Researcher: The target is an Hpt domain-containing protein from Litoreibacter albidus: MTQTSAVQIGLERIKLRFLSQLDDKLDLLELQLDQLLIPQKRANAMRAIQAEAHKISGTAPVIGLPELGSVAATVDTAIAGLSASAMTESVTRRLQAQVELLLETGALAVQGMSPDQ

The starting binder is a nanobody, numbered sequentially rather than by an antibody scheme: DVQLQESGGGLVQAGGSLRLSCAASGSLLGILRVGWWRQAPGKEREFVARILLLSNIRLADSVKGRFTISIDSAENTLALQMNRLKPEDTAVYYCFASRNEDYWGQGTQVTVSS

Backbone model:
């Protein structure tokens, strides 16, 4: 009981810290999403988006946000298979849509709503 | 498909105010982001303000406290109230909307004189 209580308290602290930072993470994702449209900035934007998506995918499931984690993992995986120099219009739009879904899912989590209800 | 048309631009003295309007021809329901970007001569287009999910507002740091963004979903219009205008606010202002695709207006010129 005592060790289980300590784990639960630790997870709540991680959850509270994650949610308190999530707006900033979503702002960073949004700024980088807009940079995907600019060929000269695309490579850096992809790396920045992947880094944030990777962090979200690792933390969100553990703290009770599995849909957010799944959407973030999809973005992380999608970028891992891409090169900025090989991005076509259709591939870029598909990635933009995936990042937009991540933004939407994260914004609803901050509001206390799940997109999968 | 959404078609966007800006209005309300013009010439104004520093310290003055302008209100930009953006009329949408399609529904803004289901759009993820609606907002304003601007482009000064010789500069890259820069973010000004947007509404996410029709409720979450973000403003660029350079305009916080001076600009207000709002949406009238019944009228399908987006507004940007610009107060305490500065010469560096001089730009073409573009209405913007996105969900899977980006929709841009034609732009409206704002000129702030010293």
């Amino acid at each position: 009981m005592t060790q289980t209580s300590a784990v639960q308290i630790g997870l709540e602290r991680i959850k509270l810290r994650f949610l308190s930072q999530l707006d900033d993470k979503l702002d960073l994702l949004e700024l980088q999403l807009d940079q995907l449209l600019i060929p000269q900035k695309r490579a850096n934007a992809m790396r920045a988006i992947q880094a944030e998506a990777h962090k979200i995918s690792g933390t969100a499931p553990v703290i009770g946000l599995p849909e957010l984690g799944s959407v973030a993992a999809t973005v992380d995986t999608a970028i891992a298979g891409l090169s900025a120099s090989a991005m076509t219009e259709s591939v870029t739009r598909r990635l933009q849509a995936q990042v937009e879904l991540l933004l939407e899912t994260g914004a609803l989590a901050v509001q206390g709503m799940s997109p999968d209800q | 498909d959404v078609q966007l048309q800006e209005s309300g631009g013009g010439l104004v003295q520093a310290g003055g105010s302008l209100r930009l309007s953006c009329a949408a021809s399609g529904s803004l329901l289901g759009i993820l982001r609606v907002g304003w970007w601007r482009q000064a001569p010789g500069k890259e287009r820069e973010f000004v303000a947007r509404i996410l999910l029709l409720s979450n507002i973000r403003l660029a740091d350079s305009v916080k406290g001076r600009f207000t963004i709002s949406i009238d979903s019944a009228e399908n219009t987006l507004a940007l109230q610009m107060n305490r205008l500065k010469p560096e606010d001089t730009a073409v202002y573009y209405c913007f909307a996105s969900r899977n695709e980006d929709y841009w207006g034609q732009g409206t010129q704002v000129t702030v004189s010293s």

How does it sit?

Modeller: Every structure and outcome here is computed, and none is measured. The nanobody lies against an acidic, helical surface. Its Arg33, Arg50 and Arg58 form salt bridges around target Asp27, Glu30 and Asp34, while its Leu32, Leu53, Arg99 and Asn100 meet the stretch from target Glu100 to Leu108. Each trial is compared with the baseline, the best design so far.

Researcher: Binder Arg58, in CDR2, pairs with target Asp27 and Glu30. How does arginine 58 to lysine compare?

Modeller: It probably matches the baseline, which stays. Lysine only grazes those acids, so keeping the positive charge may be enough here.

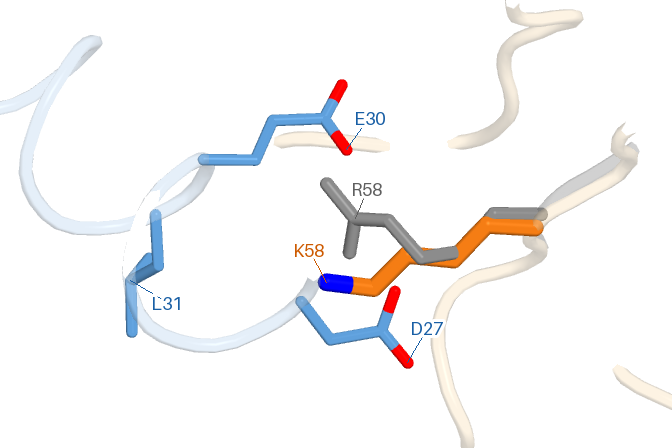
Arginine 58 to lysine near target Asp27 and Glu30, with the old side chain gray, the new one orange and target residues blue. These views use one predicted model apiece and draw its polar contacts as dashes; a bond that most other predictions lack is treated as absent in the text.

Researcher: In CDR2, Arg50 packs and pairs with target Glu30, and Asn56 hydrogen-bonds to target Gln111. Is arginine 50 to leucine with asparagine 56 to aspartate a downgrade?

Modeller: Yes, a large predicted downgrade, with no reliable pose. Removing a positive charge and adding a negative one likely suits this acidic surface poorly, though the swaps cannot be judged separately.

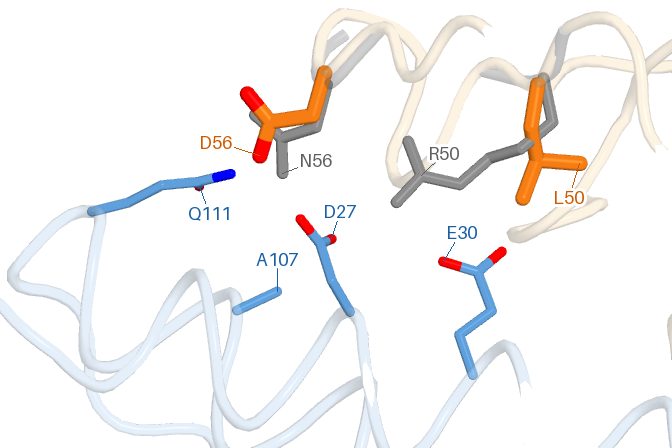
Arginine 50 to leucine and asparagine 56 to aspartate, overlaid on the earlier pose near target Glu30 and Gln111.

Researcher: Ile31, in CDR1, makes no lasting target contact. Would isoleucine 31 to glutamate help or hurt?

Modeller: Hurt, by the prediction. Glutamate makes no lasting contact either. Binder Leu52 and Glu101 gain packing, but binder Leu32 loses its hold on target Glu100 and Glu104, so the swap may unsettle the loop.

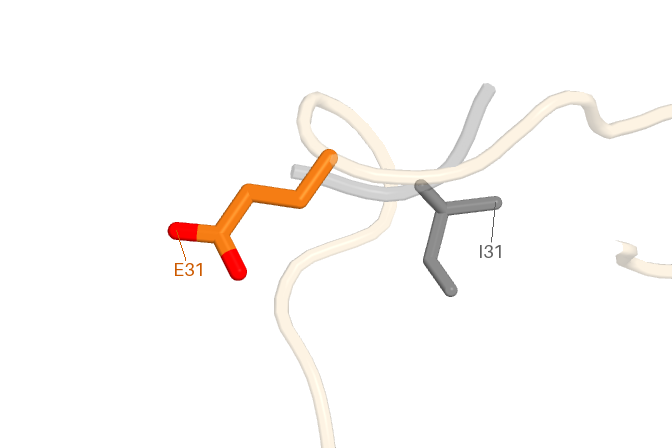
Isoleucine 31 to glutamate, with no target residue close enough to draw.

Researcher: Arg33, in CDR1, rests on target Glu30 and forms salt bridges with it and Asp34. What would you anticipate from arginine 33 to phenylalanine?

Modeller: A steep predicted decline, with no dependable pose. An uncharged ring cannot replace those salt bridges, which probably anchor the binder.

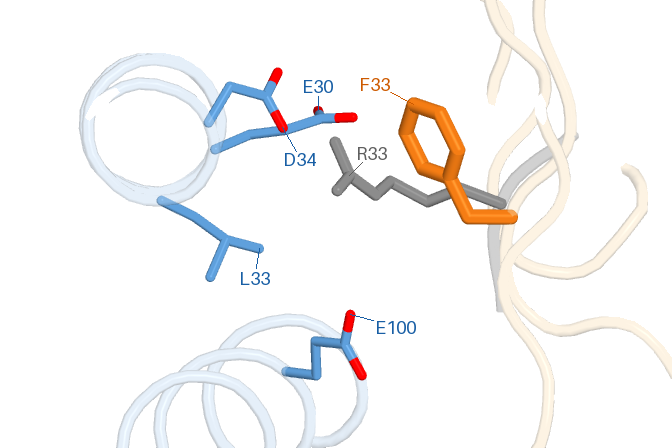
Arginine 33 to phenylalanine, overlaid on the earlier pose near target Glu30 and Asp34.

Researcher: Asn100, in CDR3, hydrogen-bonds through its backbone to target Glu100. Does asparagine 100 to glycine lose or gain affinity?

Modeller: It gains predicted affinity and becomes the baseline. The backbone bond survives, and binder Asp102 gains a salt bridge with target Arg93. Glycine's small size and flexibility may let the loop settle better.

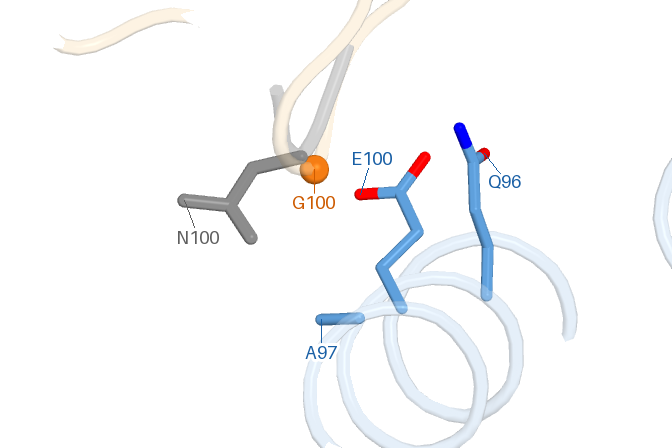
Asparagine 100 to glycine near target Gln96, Ala97 and Glu100.

Researcher: Binder Gly100 now makes that backbone bond. How do you rate glycine 100 to leucine?

Modeller: Very harmful, most likely. Leucine keeps the bond and packs against target Ala97, but binder Asp102 loses its links to target Arg93 and Gln96. The bulk probably displaces the loop.

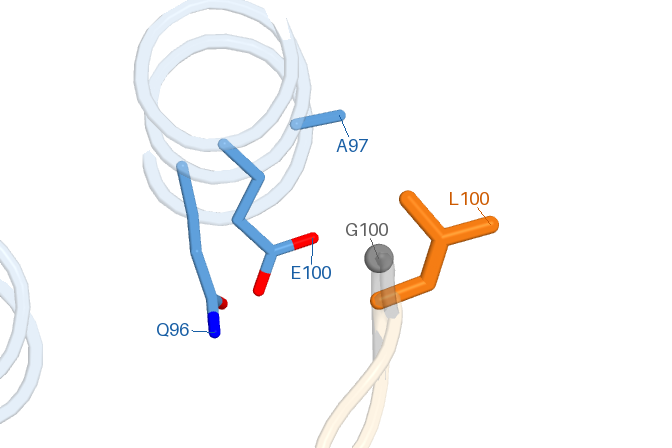
Glycine 100 to leucine near target Gln96, Ala97 and Glu100.

Researcher: Leu32, in CDR1, lies against target Glu100 and Glu104. How does leucine 32 to methionine compare?

Modeller: It probably falls far short of the baseline, and no convincing pose emerges. Both residues are hydrophobic, so leucine's particular branched shape may be what fits.

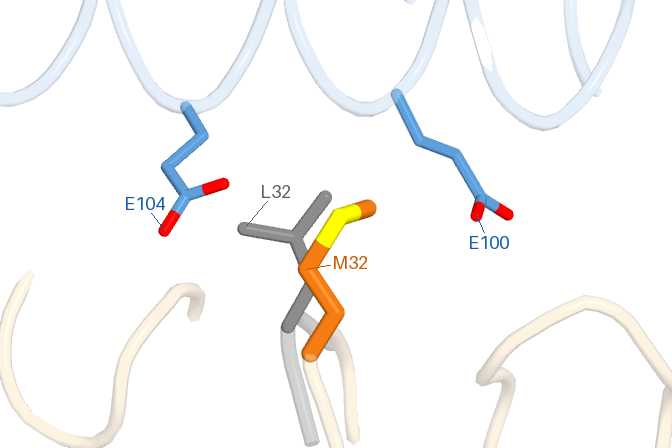
Leucine 32 to methionine near target Glu100 and Glu104.

Researcher: Leu53, in CDR2, contacts target Glu104 and Leu108. Is leucine 53 to alanine a downgrade?

Modeller: No, a predicted upgrade, and the new baseline. Alanine keeps only the Glu104 contact, but binder Leu52 reaches target Ala107, and the binder's Gly100 backbone bonds to target Gln96. Binder Trp37 loses target Asp34, and binder Asp102 loses target Arg93 and Gln96. Less bulk may let the loops seat better, outweighing those losses.

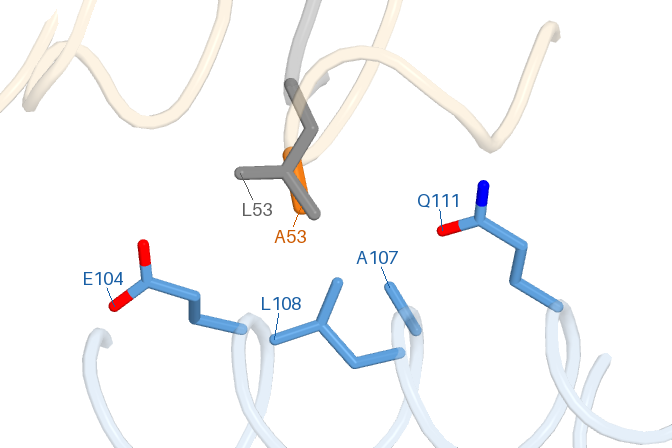
Leucine 53 to alanine near target Glu104, Ala107 and Leu108.

Researcher: Binder Leu32 touches target Glu100 and Glu104, and Arg99, in CDR3, pairs with that Glu104. Would leucine 32 to isoleucine with arginine 99 to lysine help or hurt?

Modeller: They are predicted to hurt. Isoleucine keeps both contacts, but lysine loses the salt bridge and just brushes target Glu100. Binder Gly100 loses its bond to target Gln96, though other contacts appear. Either swap could be responsible.

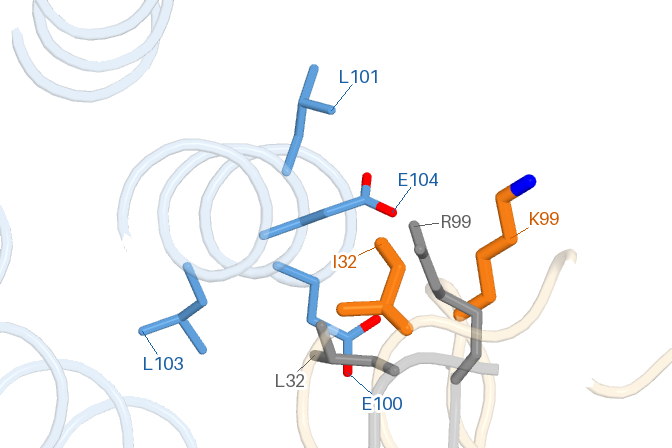
Leucine 32 to isoleucine and arginine 99 to lysine near target Glu100 and Glu104.

Researcher: What would you anticipate from leucine 32 to isoleucine alone, against the same two glutamates?

Modeller: A predicted decline, so the lysine is not needed to explain the previous result. The packing persists and binder Arg33 gains a salt bridge with target Glu100, but the binder's Gly100 again loses target Gln96. Branching nearer the backbone may nudge the neighbouring loops.

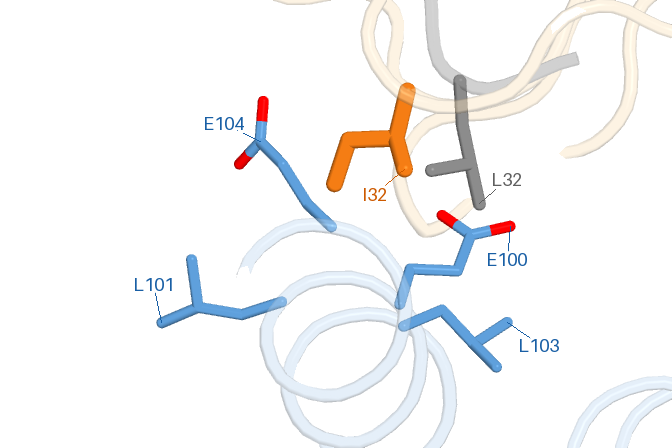
Leucine 32 to isoleucine near target Glu100, Leu103 and Glu104.

Researcher: Binder Ala53 touches target Glu104, and Glu101, in CDR3, pairs with target Arg93. Does alanine 53 to leucine with glutamate 101 to aspartate lose or gain affinity?

Modeller: It loses much predicted affinity. Aspartate keeps the salt bridge and leucine regains target Leu108, but binder Leu52 and Gly100 lose target Ala107 and Gln96, respectively. Binder Asp102 bonds to Gln96 but sits near the like-charged target Glu100. This fits a preference for a small residue at 53, although the aspartate may contribute.

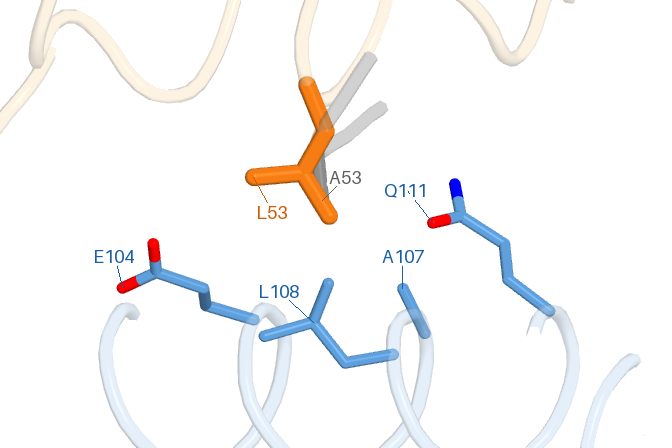
Alanine 53 to leucine near target Glu104, Ala107 and Leu108.

Researcher: Leu29, in CDR1, has no persistent target contact, and Ser55, in CDR2, touches target Gln111. How do you rate leucine 29 to serine with serine 55 to valine?

Modeller: Beneficial, most likely, and both enter the baseline. Ser29 remains out of steady contact, while Val55 packs against target Ala107, Leu108 and Gln111. Covering that largely hydrophobic patch is a plausible reason, but neither swap is isolated.

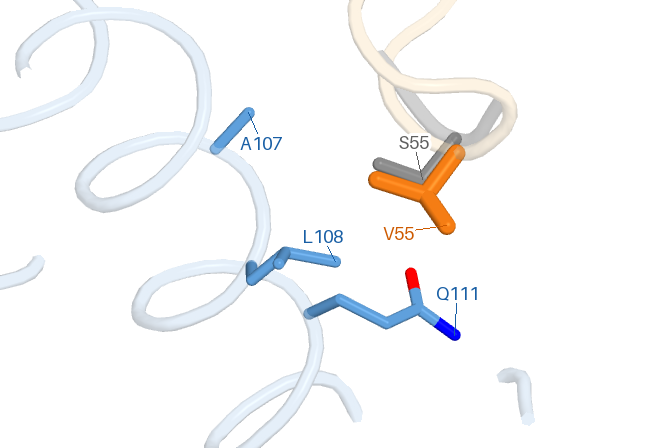
Serine 55 to valine near target Ala107, Leu108 and Gln111.

Researcher: Binder Arg99 pairs with target Glu104, and the binder's Gly100 backbone now bonds to target Arg93, Gln96 and Glu100. How does arginine 99 to aspartate with glycine 100 to aspartate compare?

Modeller: It probably underperforms the baseline badly, with no trustworthy pose. Two new acids beside the target's glutamates likely repel them, and losing glycine may also crowd the loop.

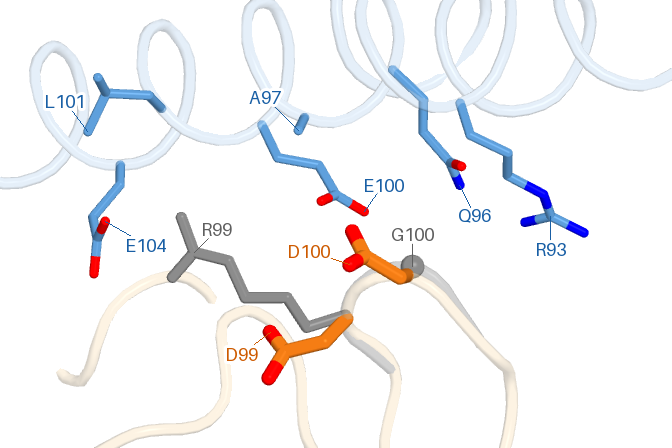
Arginine 99 to aspartate and glycine 100 to aspartate, overlaid on the earlier pose near target Gln96, Glu100 and Glu104.

Researcher: Binder Arg50 pairs with target Glu30, and binder Asn56 now hydrogen-bonds to target Asp23. Is arginine 50 to threonine with asparagine 56 to tryptophan a downgrade?

Modeller: Yes, a large one in the prediction, and the pose moves. Tryptophan keeps the hydrogen bond and packs against target Asp23, Leu26 and Asp27, but threonine hardly reaches Glu30. The lost salt bridge, the bulky ring or both may be responsible.

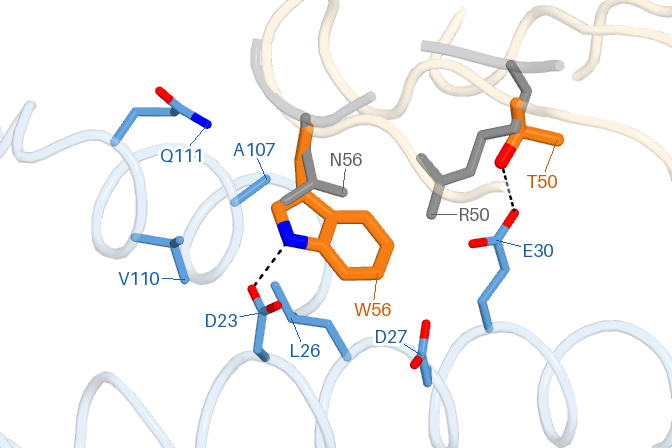
Arginine 50 to threonine and asparagine 56 to tryptophan near target Asp23, Leu26, Asp27 and Glu30.

Researcher: Binder Leu32 still rests on target Glu100 and Glu104, and Leu52, in CDR2, on target Ala107. Would leucine 32 to isoleucine with leucine 52 to methionine help or hurt?

Modeller: Hurt greatly, as modelled. Isoleucine keeps its contacts, while methionine packs against target Leu103 instead. Despite gains elsewhere, binder Val55 loses target Ala107 and Gln111, and binder Asn56 loses target Asp23, suggesting that CDR2 is dislodged.

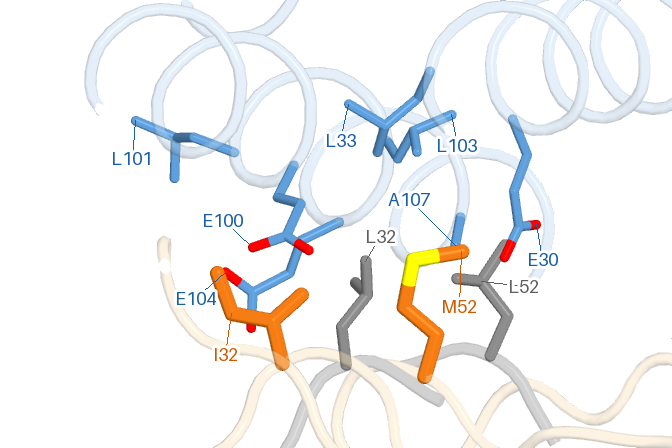
Leucine 32 to isoleucine and leucine 52 to methionine near target Glu100, Leu103, Glu104 and Ala107.

Researcher: What would you anticipate from leucine 32 to isoleucine alone on this baseline, where the leucine touches the same glutamates?

Modeller: A predicted decline. Isoleucine keeps the packing and some new contacts form, but binder Arg99 loses target Glu104, and binder Gly100 loses target Gln96. The drop is smaller than with the pair, so Met52 probably adds its own cost.

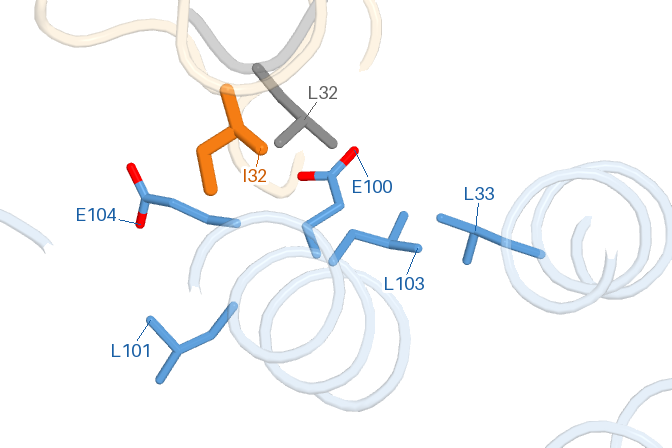
Leucine 32 to isoleucine near target Glu100, Leu103 and Glu104.

Researcher: Which design comes out best?

Modeller: The one carrying Ser29, Ala53, Val55 and Gly100. It is predicted to bind far better than the start, with a confidently modelled interface: DVQLQESGGGLVQAGGSLRLSCAASGSLSGILRVGWWRQAPGKEREFVARILALVNIRLADSVKGRFTISIDSAENTLALQMNRLKPEDTAVYYCFASRGEDYWGQGTQVTVSS

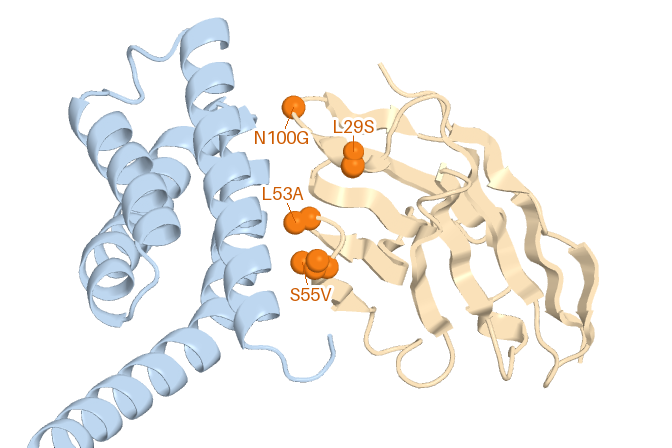
The final complex, with the target pale blue, the binder pale orange and side chains that differ from the start as orange spheres.

Researcher: What does this target want from a binder?

Modeller: The predictions favor positive charges facing its acids: binder Arg33 at target Glu30 and Asp34, Arg50 at Glu30, and Arg99 at Glu104. The evidence is clearest for Arg33, since the other two change only in paired swaps. Binder position 58 tolerates lysine.

They also favor a close fit: leucine at binder position 32 against target Glu100 and Glu104, alanine at 53, and glycine at 100, whose backbone does the bonding. Binder Leu52 and Val55 supply hydrophobic packing around target Ala107 and Leu108, while binder Asn56 offers a hydrogen bond to target Asp23.

They disfavor new acidic residues in these loops, bulk at 53 or 100, and even isoleucine or methionine at 32. An added contact seems to be worth little when it unseats its neighbours.